Side-chain swaps in a minibinder for a PPM-type phosphatase

Target, a PPM-type phosphatase domain-containing protein from rosids: MGACCSTHIKHKGKCRPEDEDELPEKVEKSHDGDVTGTGHNGAIVRFQGSSPFISMYSRKGKNGINQDAMTVWENFMGEKDVFFCGVFDGHGPSGHKVARNVGHSLPSKLSSIIETSQLNGCKENDALVSDGQSCGKNDRGGVNKGSAKDRFSSWEASLIEAFKEADDDLSSGLSVDSYCSGTTAVTIIKQDEHLIISNLGDSRAILCTRDGKNRLFPVQLTVDLKPSIPNEVERIEKCGGQVFAMDEEPNVLRVWNPDEDCPGLAMTRAFGDFCLKNYGVSSVPVVSYRRLTSRDEFVVLATDGVWDVLTNKEVITIVDSVEPQSTAAKVLVDYAVRAWRTRCPGSEIDDCAVVCLFLK

Starting binder: MAVQLFAEYIEAFNNYFDFKEGSPEYLKELLEKILEYAKEEGNEELIEAIEVLLAFEDIEENIEEYLEQQDYAQYLLSEYLR

In silico complex, binder last:
Amino acid sequence: MGACCSTHIKHKGKCRPEDEDELPEKVEKSHDGDVTGTGHNGAIVRFQGSSPFISMYSRKGKNGINQDAMTVWENFMGEKDVFFCGVFDGHGPSGHKVARNVGHSLPSKLSSIIETSQLNGCKENDALVSDGQSCGKNDRGGVNKGSAKDRFSSWEASLIEAFKEADDDLSSGLSVDSYCSGTTAVTIIKQDEHLIISNLGDSRAILCTRDGKNRLFPVQLTVDLKPSIPNEVERIEKCGGQVFAMDEEPNVLRVWNPDEDCPGLAMTRAFGDFCLKNYGVSSVPVVSYRRLTSRDEFVVLATDGVWDVLTNKEVITIVDSVEPQSTAAKVLVDYAVRAWRTRCPGSEIDDCAVVCLFLK
Amino acid sequence: MAVQLFAEYIEAFNNYFDFKEGSPEYLKELLEKILEYAKEEGNEELIEAIEVLLAFEDIEENIEEYLEQQDYAQYLLSEYLR
């Protein structure tokens, strides 16, 4: 088990009082506690609950408001069997607002960017198609037609643009004070037999797969973007940022603004945190690609409230053991809370958020 | 460091086998660098897993078996470098 890194004293920025978490739009609440809404092109936006391939659950830590957020869009972009899943770990005085804002807006921005790209391609194709074949028949056409390389490149470009637009909106300060507040993001899009993975910060996604003897093992889909990573440190230092640990936490490297008394950040990429953006903290996600196989069972996206206290192997073992699978995220969070109590005595239990995407 | 090399190897692998760009010589070069790190650390399981990838024949015809071994090597690397 890793170190318990969440017990240091934090510098106060602007402190916002505890606000009610508001759902931004008309939502539907079912008798099972499901909370859903309608997104771009009729996608199903899930705020709480489960579906046949989704289990999601979040729990606040010991004190304060839950700064973790989750989002799941089913039928993403109006396409059957396309999912957008995300977890967001907010930090700082307004971290809960930043996480919720990004969690809500990011899939919508991405969907709009992709739709615009498709309309431009449709205009070129209309010049070549002279009969009644219209862009409307492209109901099954998700993102870009073409070679596999072109499809991945289009997803990557659209994700980078969506992350930039979401961060630019935060920088305006109109809706959220994000100068010393920010959020991580881990997102996964499942389309056909592929995953498109984006990572910003130190939340994590893992895949549960099987070997030839039908034994489970985890594959880590994202790299936790911490100041211990050489290429990340190089960017920060070239921009004038400083990387070091406080004496009280010598194993926790942080990124520091040398010109202001701002809180140190334990990750190298995030939305918000504009006090550090000129010092090398980046909103550019690491985007990667996974070809799914028949051995692949499920994906887990979670914030560090889970990963700080449970190993990847423990996580997949717990999730695999749960029936019905719709409760898997809650069971996993219950195990994480138990692990906080037993493995990190004296530490405050962190917020937890889990999204499980089942592939079978 | 080795995690970043493995990520670069995965990207190069996808480029070559799925996107038809790059070269098999580059894939071998990256795997050999990862093998050297594994040897410096004395990680026998990772050494064996990388050697299986380097010696693997007819990758395209046996792509699912190769991907299984690739996943296993990635898992071993992630557990070692924690």
């Amino acid at each position: 088990m890793g170190a318990c890194c969440s017990t240091h004293i934090k510098h106060k920025g602007k402190c916002r009082p505890e606000d009610e978490d508001e759902l931004p739009e008309k939502v539907e609440k079912s008798h099972d506690g499901d909370v859903t809404g309608t997104g771009h092109n009729g996608a199903i936006v899930r705020f709480q609950g489960s579906s046949p391939f989704i289990s999601m659950y979040s729990r606040k830590g010991k004190n304060g408001i839950n700064q973790d957020a989750m989002t799941v869009w089913e039928n993403f972009m109006g396409e059957k069997d396309v999912f957008f899943c995300g977890v967001f770990d907010g930090h700082g005085p307004s971290g809960h607002k930043v996480a919720r804002n990004v969690g809500h807006s990011l899939p919508s921005k991405l969907s709009s960017i992709i739709e615009t790209s498709q309309l431009n391609g449709c205009k070129e194709n209309d010049a070549l198609v002279s009969d009644g074949q219209s862009c409307g028949k492209n109901d099954r056409g998700g993102v870009n037609k073409g070679s596999a390389k072109d499809r991945f490149s289009s997803w990557e470009a659209s994700l980078i643009e969506a992350f930039k637009e979401a961060d630019d909106d935060l920088s305006s300060g109109l809706s959220v004070d994000s100068y010393c507040s920010g959020t991580t993001a881990v997102t996964i899009i499942k389309q056909d037999e592929h995953l498109i993975i984006s990572n910003l910060g130190d939340s994590r996604a893992i895949l549960c797969t099987r070997d030839g003897k039908n034994r489970l093992f985890p594959v880590q889909l994202t790299v936790d973007l911490k100041p211990s990573i050489p290429n990340e440190v190089e960017r920060i230092e070239k921009c004038g940022g400083q990387v070091f640990a406080m004496d009280e936490e010598p194993n926790v490297l942080r990124v520091w603004n040398p010109d202001e008394d701002c809180p140190g950040l334990a990750m190298t990429r995030a939305f918000g945190d504009f006090c550090l953006k000129n010092y090398g903290v980046s909103s550019v996600p690491v985007v990667s690609y996974r070809r799914l196989t028949s051995r692949d069972e499920f994906v887990v996206l979670a914030t560090d409230g889970v990963w700080d206290v449970l190993t990847n192997k423990e996580v997949i073992t717990i999730v695999d053991s749960v029936e019905p699978q719709s409760t898997a995220a809650k069971v996993l969070v219950d195990y994480a809370v138990r692990a906080w109590r037993t493995r990190c005595p004296g530490s405050e239990i962190d917020d937890c958020a889990v999204v499980c995407l089942f592939l079978k | 460091m080795a995690v970043q090399l493995f990520a670069e190897y995965i990207e190069a692998f996808n480029n070559y086998f799925d996107f038809k760009e790059g070269s098999p010589e580059y894939l071998k070069e990256l795997l050999e660098k990862i093998l050297e790190y594994a040897k410096e650390e004395g990680n026998e399981e990772l050494i064996e897993a990388i050697e299986v990838l380097l010696a693997f024949e007819d990758i395209e015809e046996n792509i699912e078996e190769y991907l299984e071994q690739q996943d296993y090597a990635q898992y071993l690397l992630s557990e070692y470098l924690r």

Every structure and binding outcome here comes from computation, and none has been measured.

1. Q: Binder loop residue K20 has no steady target contact. Which is predicted to bind more tightly, the K20G variant or the starting design? A: The starting design, which stays. The variant cannot be placed confidently on the target, and the contacts do not explain why.

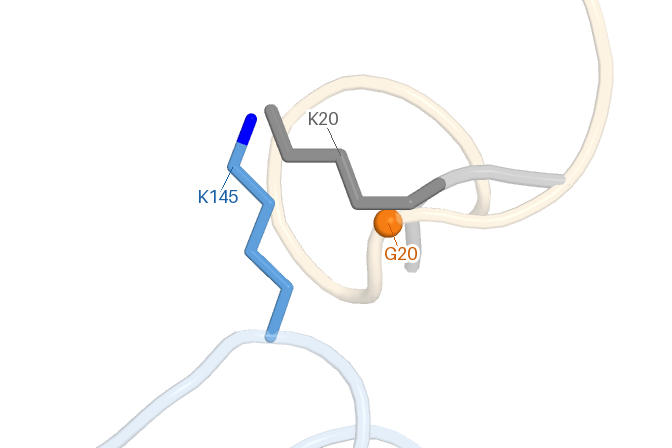
K20G beside target K145, with the old side chain gray, the new one orange and target residues blue. In every panel, a dashed line is a polar contact in that particular model; the text follows the consensus of the predictions, so the two can differ.

2. Q: E11, in binder helix 1, makes no lasting target contact. If the starting design acquires E11R, which way does predicted binding move? A: Upward, and the swap is kept. R11 forms a salt bridge with target E156 and a hydrogen bond to the backbone of target V287. A long, positive side chain probably suits this acidic neighbor better than a negative one.

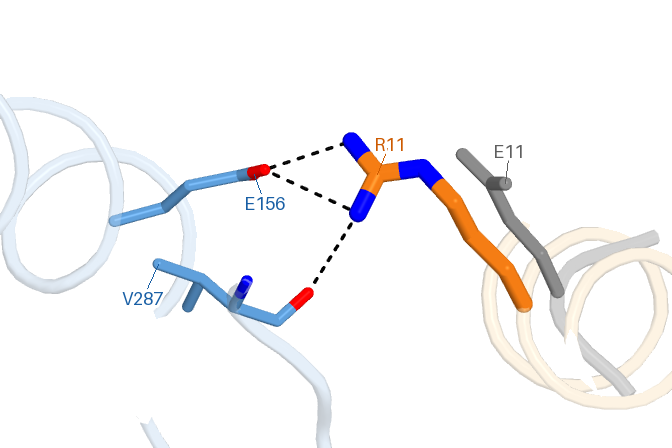
E11R with target E156 and V287.

3. Q: Binder F19 in helix 1 rests against target A148, K149, F152 and Y289. In binder helix 4, Q74 touches target V219 and hydrogen-bonds to the Q220 backbone, while Y75 lies against target F217 and P218. What is the predicted consequence of F19W+Q74E+Y75L? A: Greatly reduced binding, with no reliable placement. Resizing the aromatic residues or adding a charge may spoil the fit, but no single swap can be blamed.

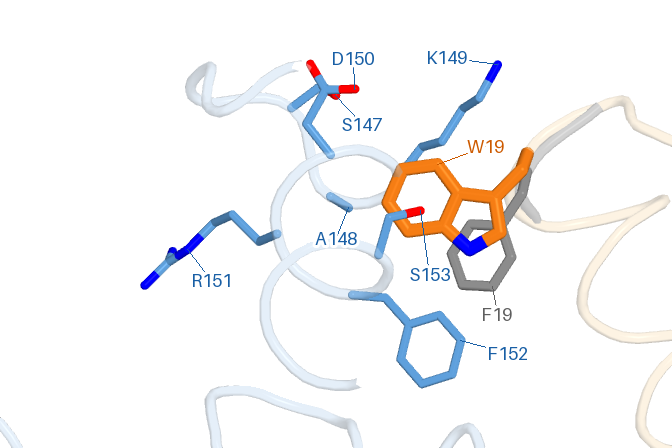
F19W overlaid on the earlier pose, with target A148, K149, F152 and neighbors.

4. Q: Binder R11 engages target E156 and V287, and binder N14 touches target Y289 and hydrogen-bonds to its backbone. Binder E68 in helix 4 meets target D211 and R295 and hydrogen-bonds to the G212 backbone. Is R11E+N14D+E68G enhancing, neutral or detrimental for predicted affinity? A: Strongly detrimental. No dependable complex emerges. Undoing the helpful arginine probably contributes, and glycine leaves no side chain for packing.

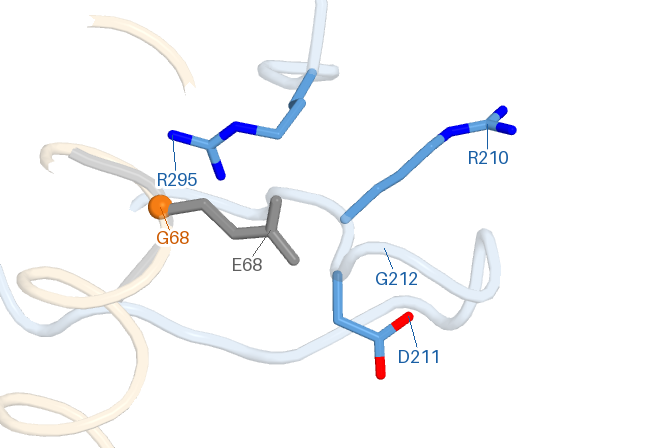
E68G overlaid on the earlier pose, with target D211, G212 and R295.

5. Q: Binder N14 contacts target Y289, and binder E68 meets target D211, G212 and R295. D71 in binder helix 4 touches target F217 and V219 and salt-bridges to R290 and R295, near the like-charged D296. Does N14D+E68M+D71E weaken or strengthen predicted binding? A: It weakens it sharply, leaving the binder's position uncertain. Glutamate keeps the charge at 71 but may be too long, though either other swap could be responsible.

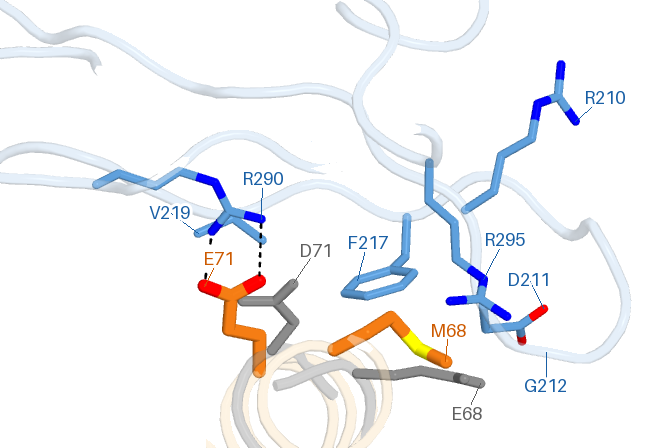
D71E and E68M with target D211, F217, V219, R290 and R295.

6. Q: In binder helix 1, R11 bonds to target E156 and V287, and D18 salt-bridges to target R291. Is R11L+D18L a predicted upgrade over the best design so far? A: No, it is a large downgrade. L11 has no steady partner, and L18 leans on target Y289. That nonpolar contact apparently cannot repay the lost charge pairing.

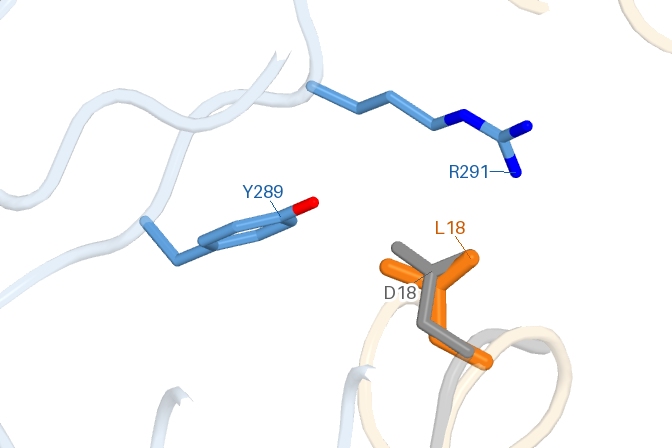
D18L with target Y289 and R291.

7. Q: Binder F17 in helix 1 has no steady target contact, and binder Y72 in helix 4 grazes target F217. Which is predicted to bind more tightly, F17E+Y72F or the best design so far? A: The best design so far, by a wide margin. Contacts at both positions are unchanged and offer no explanation. Losing F17 might disturb the binder's own packing.

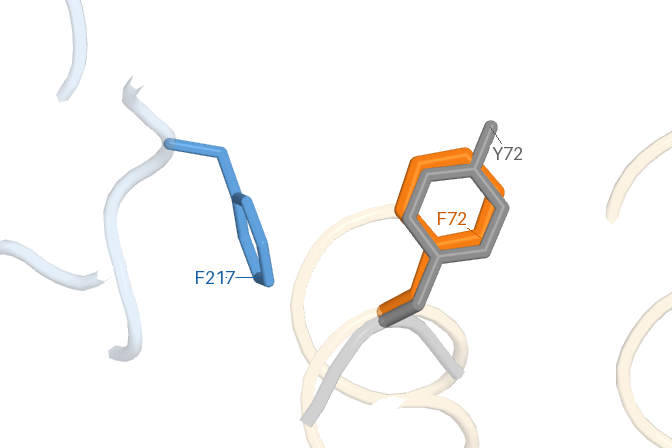
Y72F with target F217.

8. Q: Binder E68 sits against target D211 and R295 and hydrogen-bonds to the G212 backbone. With E68Y, which way would predicted binding move? A: Steeply downward. Y68 retains only target D211. Binder D71 also loses its salt bridge to target R295, and binder F19 its contact with target K149. The bulky ring probably fits this polar site poorly and shifts the wider interface.

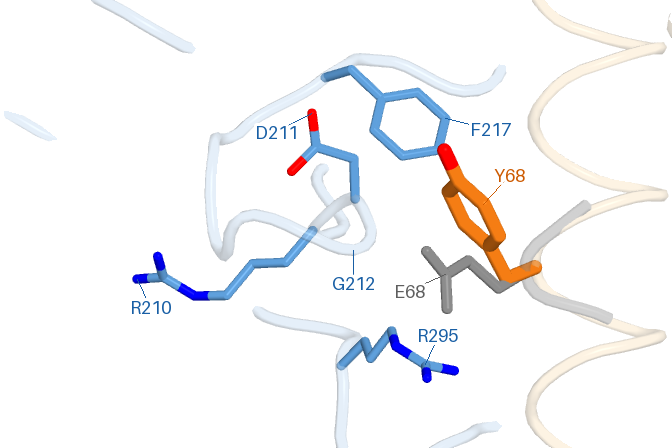
E68Y with target D211, G212 and R295.

9. Q: Binder loop residue E21 salt-bridges to target K149, and binder Y75 rests on target F217 and P218. What does E21R+Y75W do to predicted binding? A: It reduces it greatly, and no convincing arrangement is found. Arginine may repel the target lysine, or tryptophan may be too large; this trial cannot separate the two.

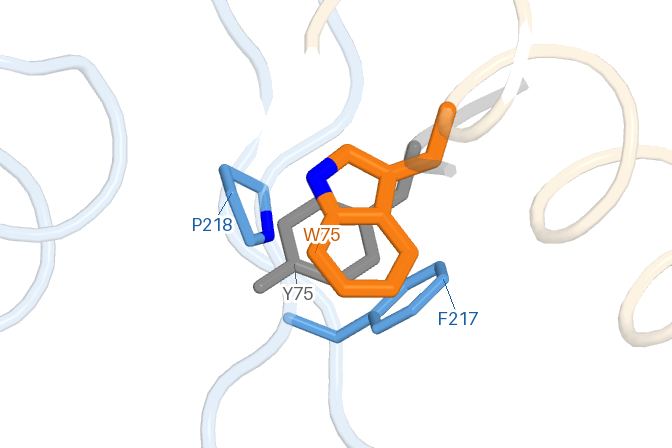
Y75W with target F217 and P218.

10. Q: Binder N14 in helix 1 touches target Y289 and bonds to its backbone, while binder S78 in helix 4 brushes target Q220. Is N14Q+S78T enhancing, neutral or detrimental for predicted affinity? A: Enhancing, and both swaps carry forward. Q14 and T78 keep the same contacts, and binder Y72 now settles against target F217. These conservative changes may improve how the helices sit, though neither earns the credit alone.

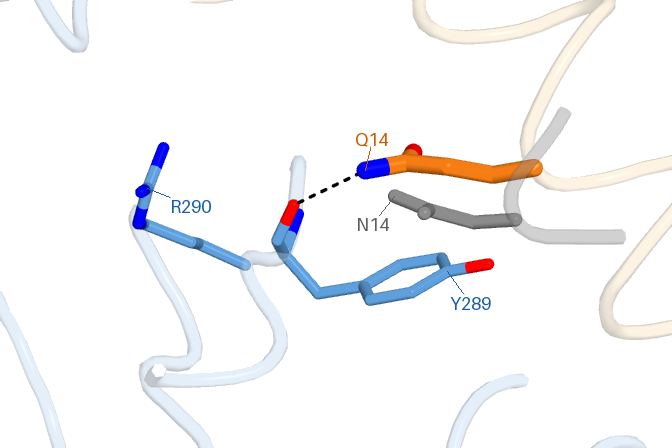
N14Q with target Y289 and R290.

11. Q: Binder Q4 in helix 1 skims target I229, P230 and N231, while binder K20 and Y80, the latter in helix 4, lack steady target contacts. Does Q4E+K20G+Y80A weaken or strengthen predicted binding? A: It strengthens it, and all three are kept. E4 packs against target I229 and N231 and hydrogen-bonds to N231, while G20 and A80 gain no contacts. E4 is a plausible but unisolated cause. K20G, unfavorable alone in trial 1, is tolerated in this setting.

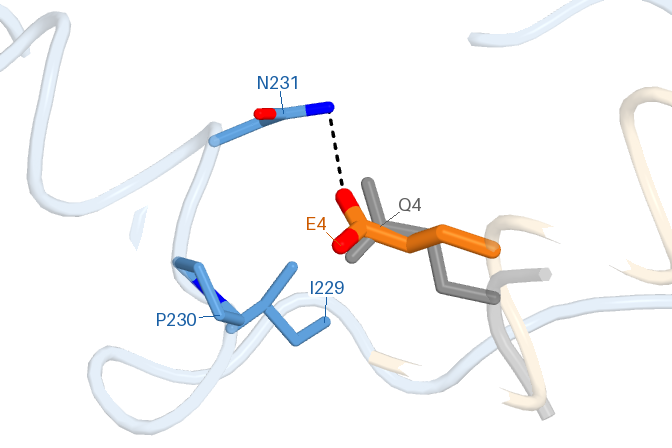
Q4E with target I229, P230 and N231.

12. Q: Neither binder F13 in helix 1 nor I63 in helix 4 steadily touches the target. Is F13Y+I63E a predicted upgrade? A: No, it is a sideways move and is not kept. Y13 finds no partner, while E63 salt-bridges to target R291. The bridge may only just repay the cost of drawing charges away from water.

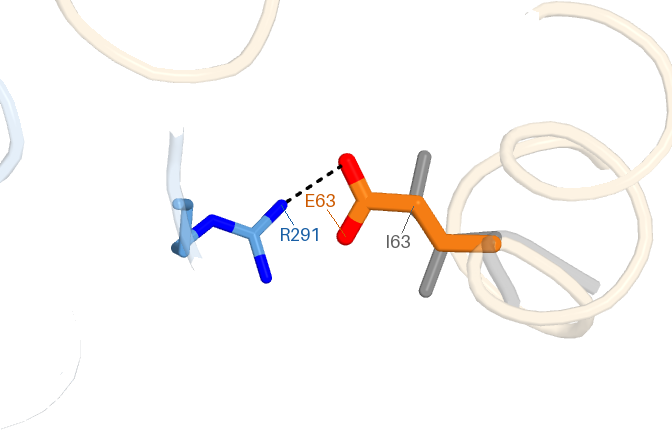
I63E with target R291.

13. Q: Binder R11 pairs with target E156, and the binder's last residue, R82, rests on target T311. Which is predicted to bind more tightly, R11Q+R82Q or the best design so far? A: The best design so far. Q11 loses the salt bridge, Q82 only grazes target R204, Q220, T311 and N312, and binder Q74 loses target V219. Removing the charge at 11 likely contributes, in line with trial 2.

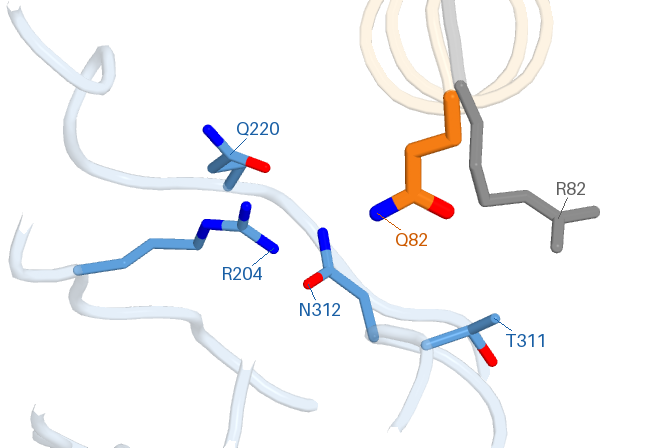
R82Q with target R204, Q220, T311 and N312.

14. Q: Binder D71 bridges target R290 and R295 and touches V219 and F217, which binder Y72 also contacts. With D71L+Y72F, where would predicted binding go? A: Far downward, with no trustworthy placement. Leucine cannot pair with the arginines, which is a likely cost. However, Y72F also appears in the large loss of trial 7, so its missing hydroxyl may matter.

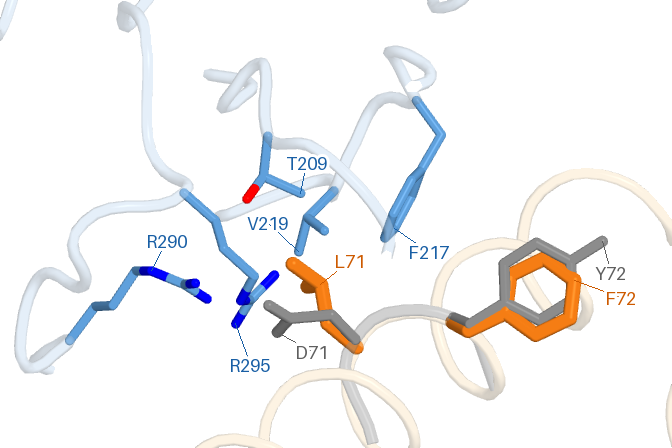
D71L and Y72F overlaid on the earlier pose, with target F217, V219, R290 and R295.

15. Q: Binder I63 has no steady target partner. What is the predicted consequence of I63E alone? A: Essentially unaltered binding, so I63 stays. E63 again pairs with target R291, suggesting that this salt bridge brings little net benefit and that F13Y was not masking a gain.

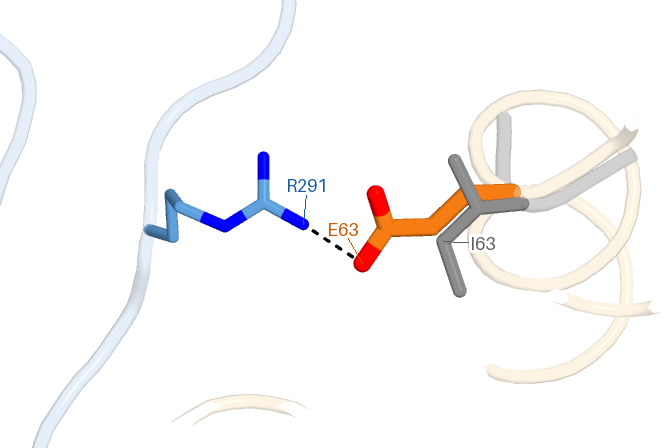
I63E with target R291.

16. Q: In binder helix 4, E64 lightly touches target T293, while I63 and Y66 have no steady target contact. Is I63E+E64D+Y66N enhancing, neutral or detrimental for predicted affinity? A: Strongly detrimental. E63 bridges to target R291, but D64 and N66 have no partners, and binder M1, V3 and E4 lose target P230, V223 and I229, respectively. Since I63E alone is neutral, the other swaps probably matter, perhaps by unsettling the helix, which aspartate and asparagine support poorly.

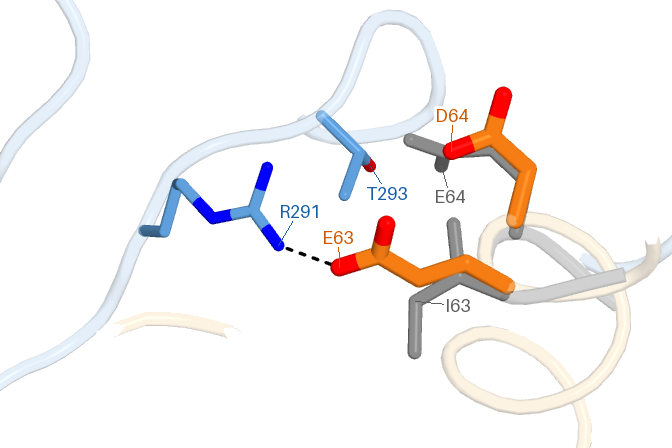
E64D and I63E with target R291 and T293.

The overall best design comes from trial 11. It carries Q4E+E11R+N14Q+K20G+S78T+Y80A, has a confidently modelled interface and is predicted to bind far better than the start.

Final binder: MAVELFAEYIRAFQNYFDFGEGSPEYLKELLEKILEYAKEEGNEELIEAIEVLLAFEDIEENIEEYLEQQDYAQYLLTEALR

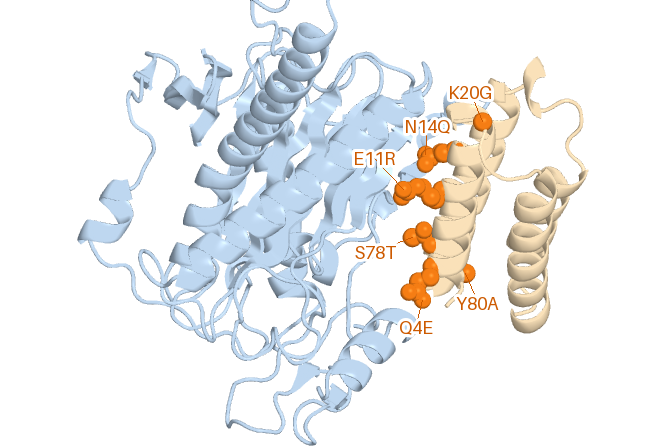
The final complex, with the target pale blue, the binder pale orange and side chains that differ from the start as orange spheres.

The predictions favor a binder that meets this target through helices 1 and 4. On helix 1, the clearest preference is arginine at 11, facing target E156. The best design also has glutamate at 4 for target N231, glutamine at 14 for target Y289, phenylalanine at 19 for the patch around target F152, and an acidic loop residue at 21 for target K149.

On helix 4, the predictions favor glutamate at 68 by the target G212 backbone, aspartate at 71 for target R290 and R295, tyrosines at 72 and 75 against target F217, and glutamine at 74 and threonine at 78 by target Q220. Apart from 11 and 68, these preferences rest on contacts and combined swaps.

The predictions argue against tyrosine at 68 and, less directly, against removing established charge pairs or resizing the aromatics at 19 and 75. They also advise caution with binder F17 and Y66, which may support the fold, and show no clear reward for an added salt bridge from position 63.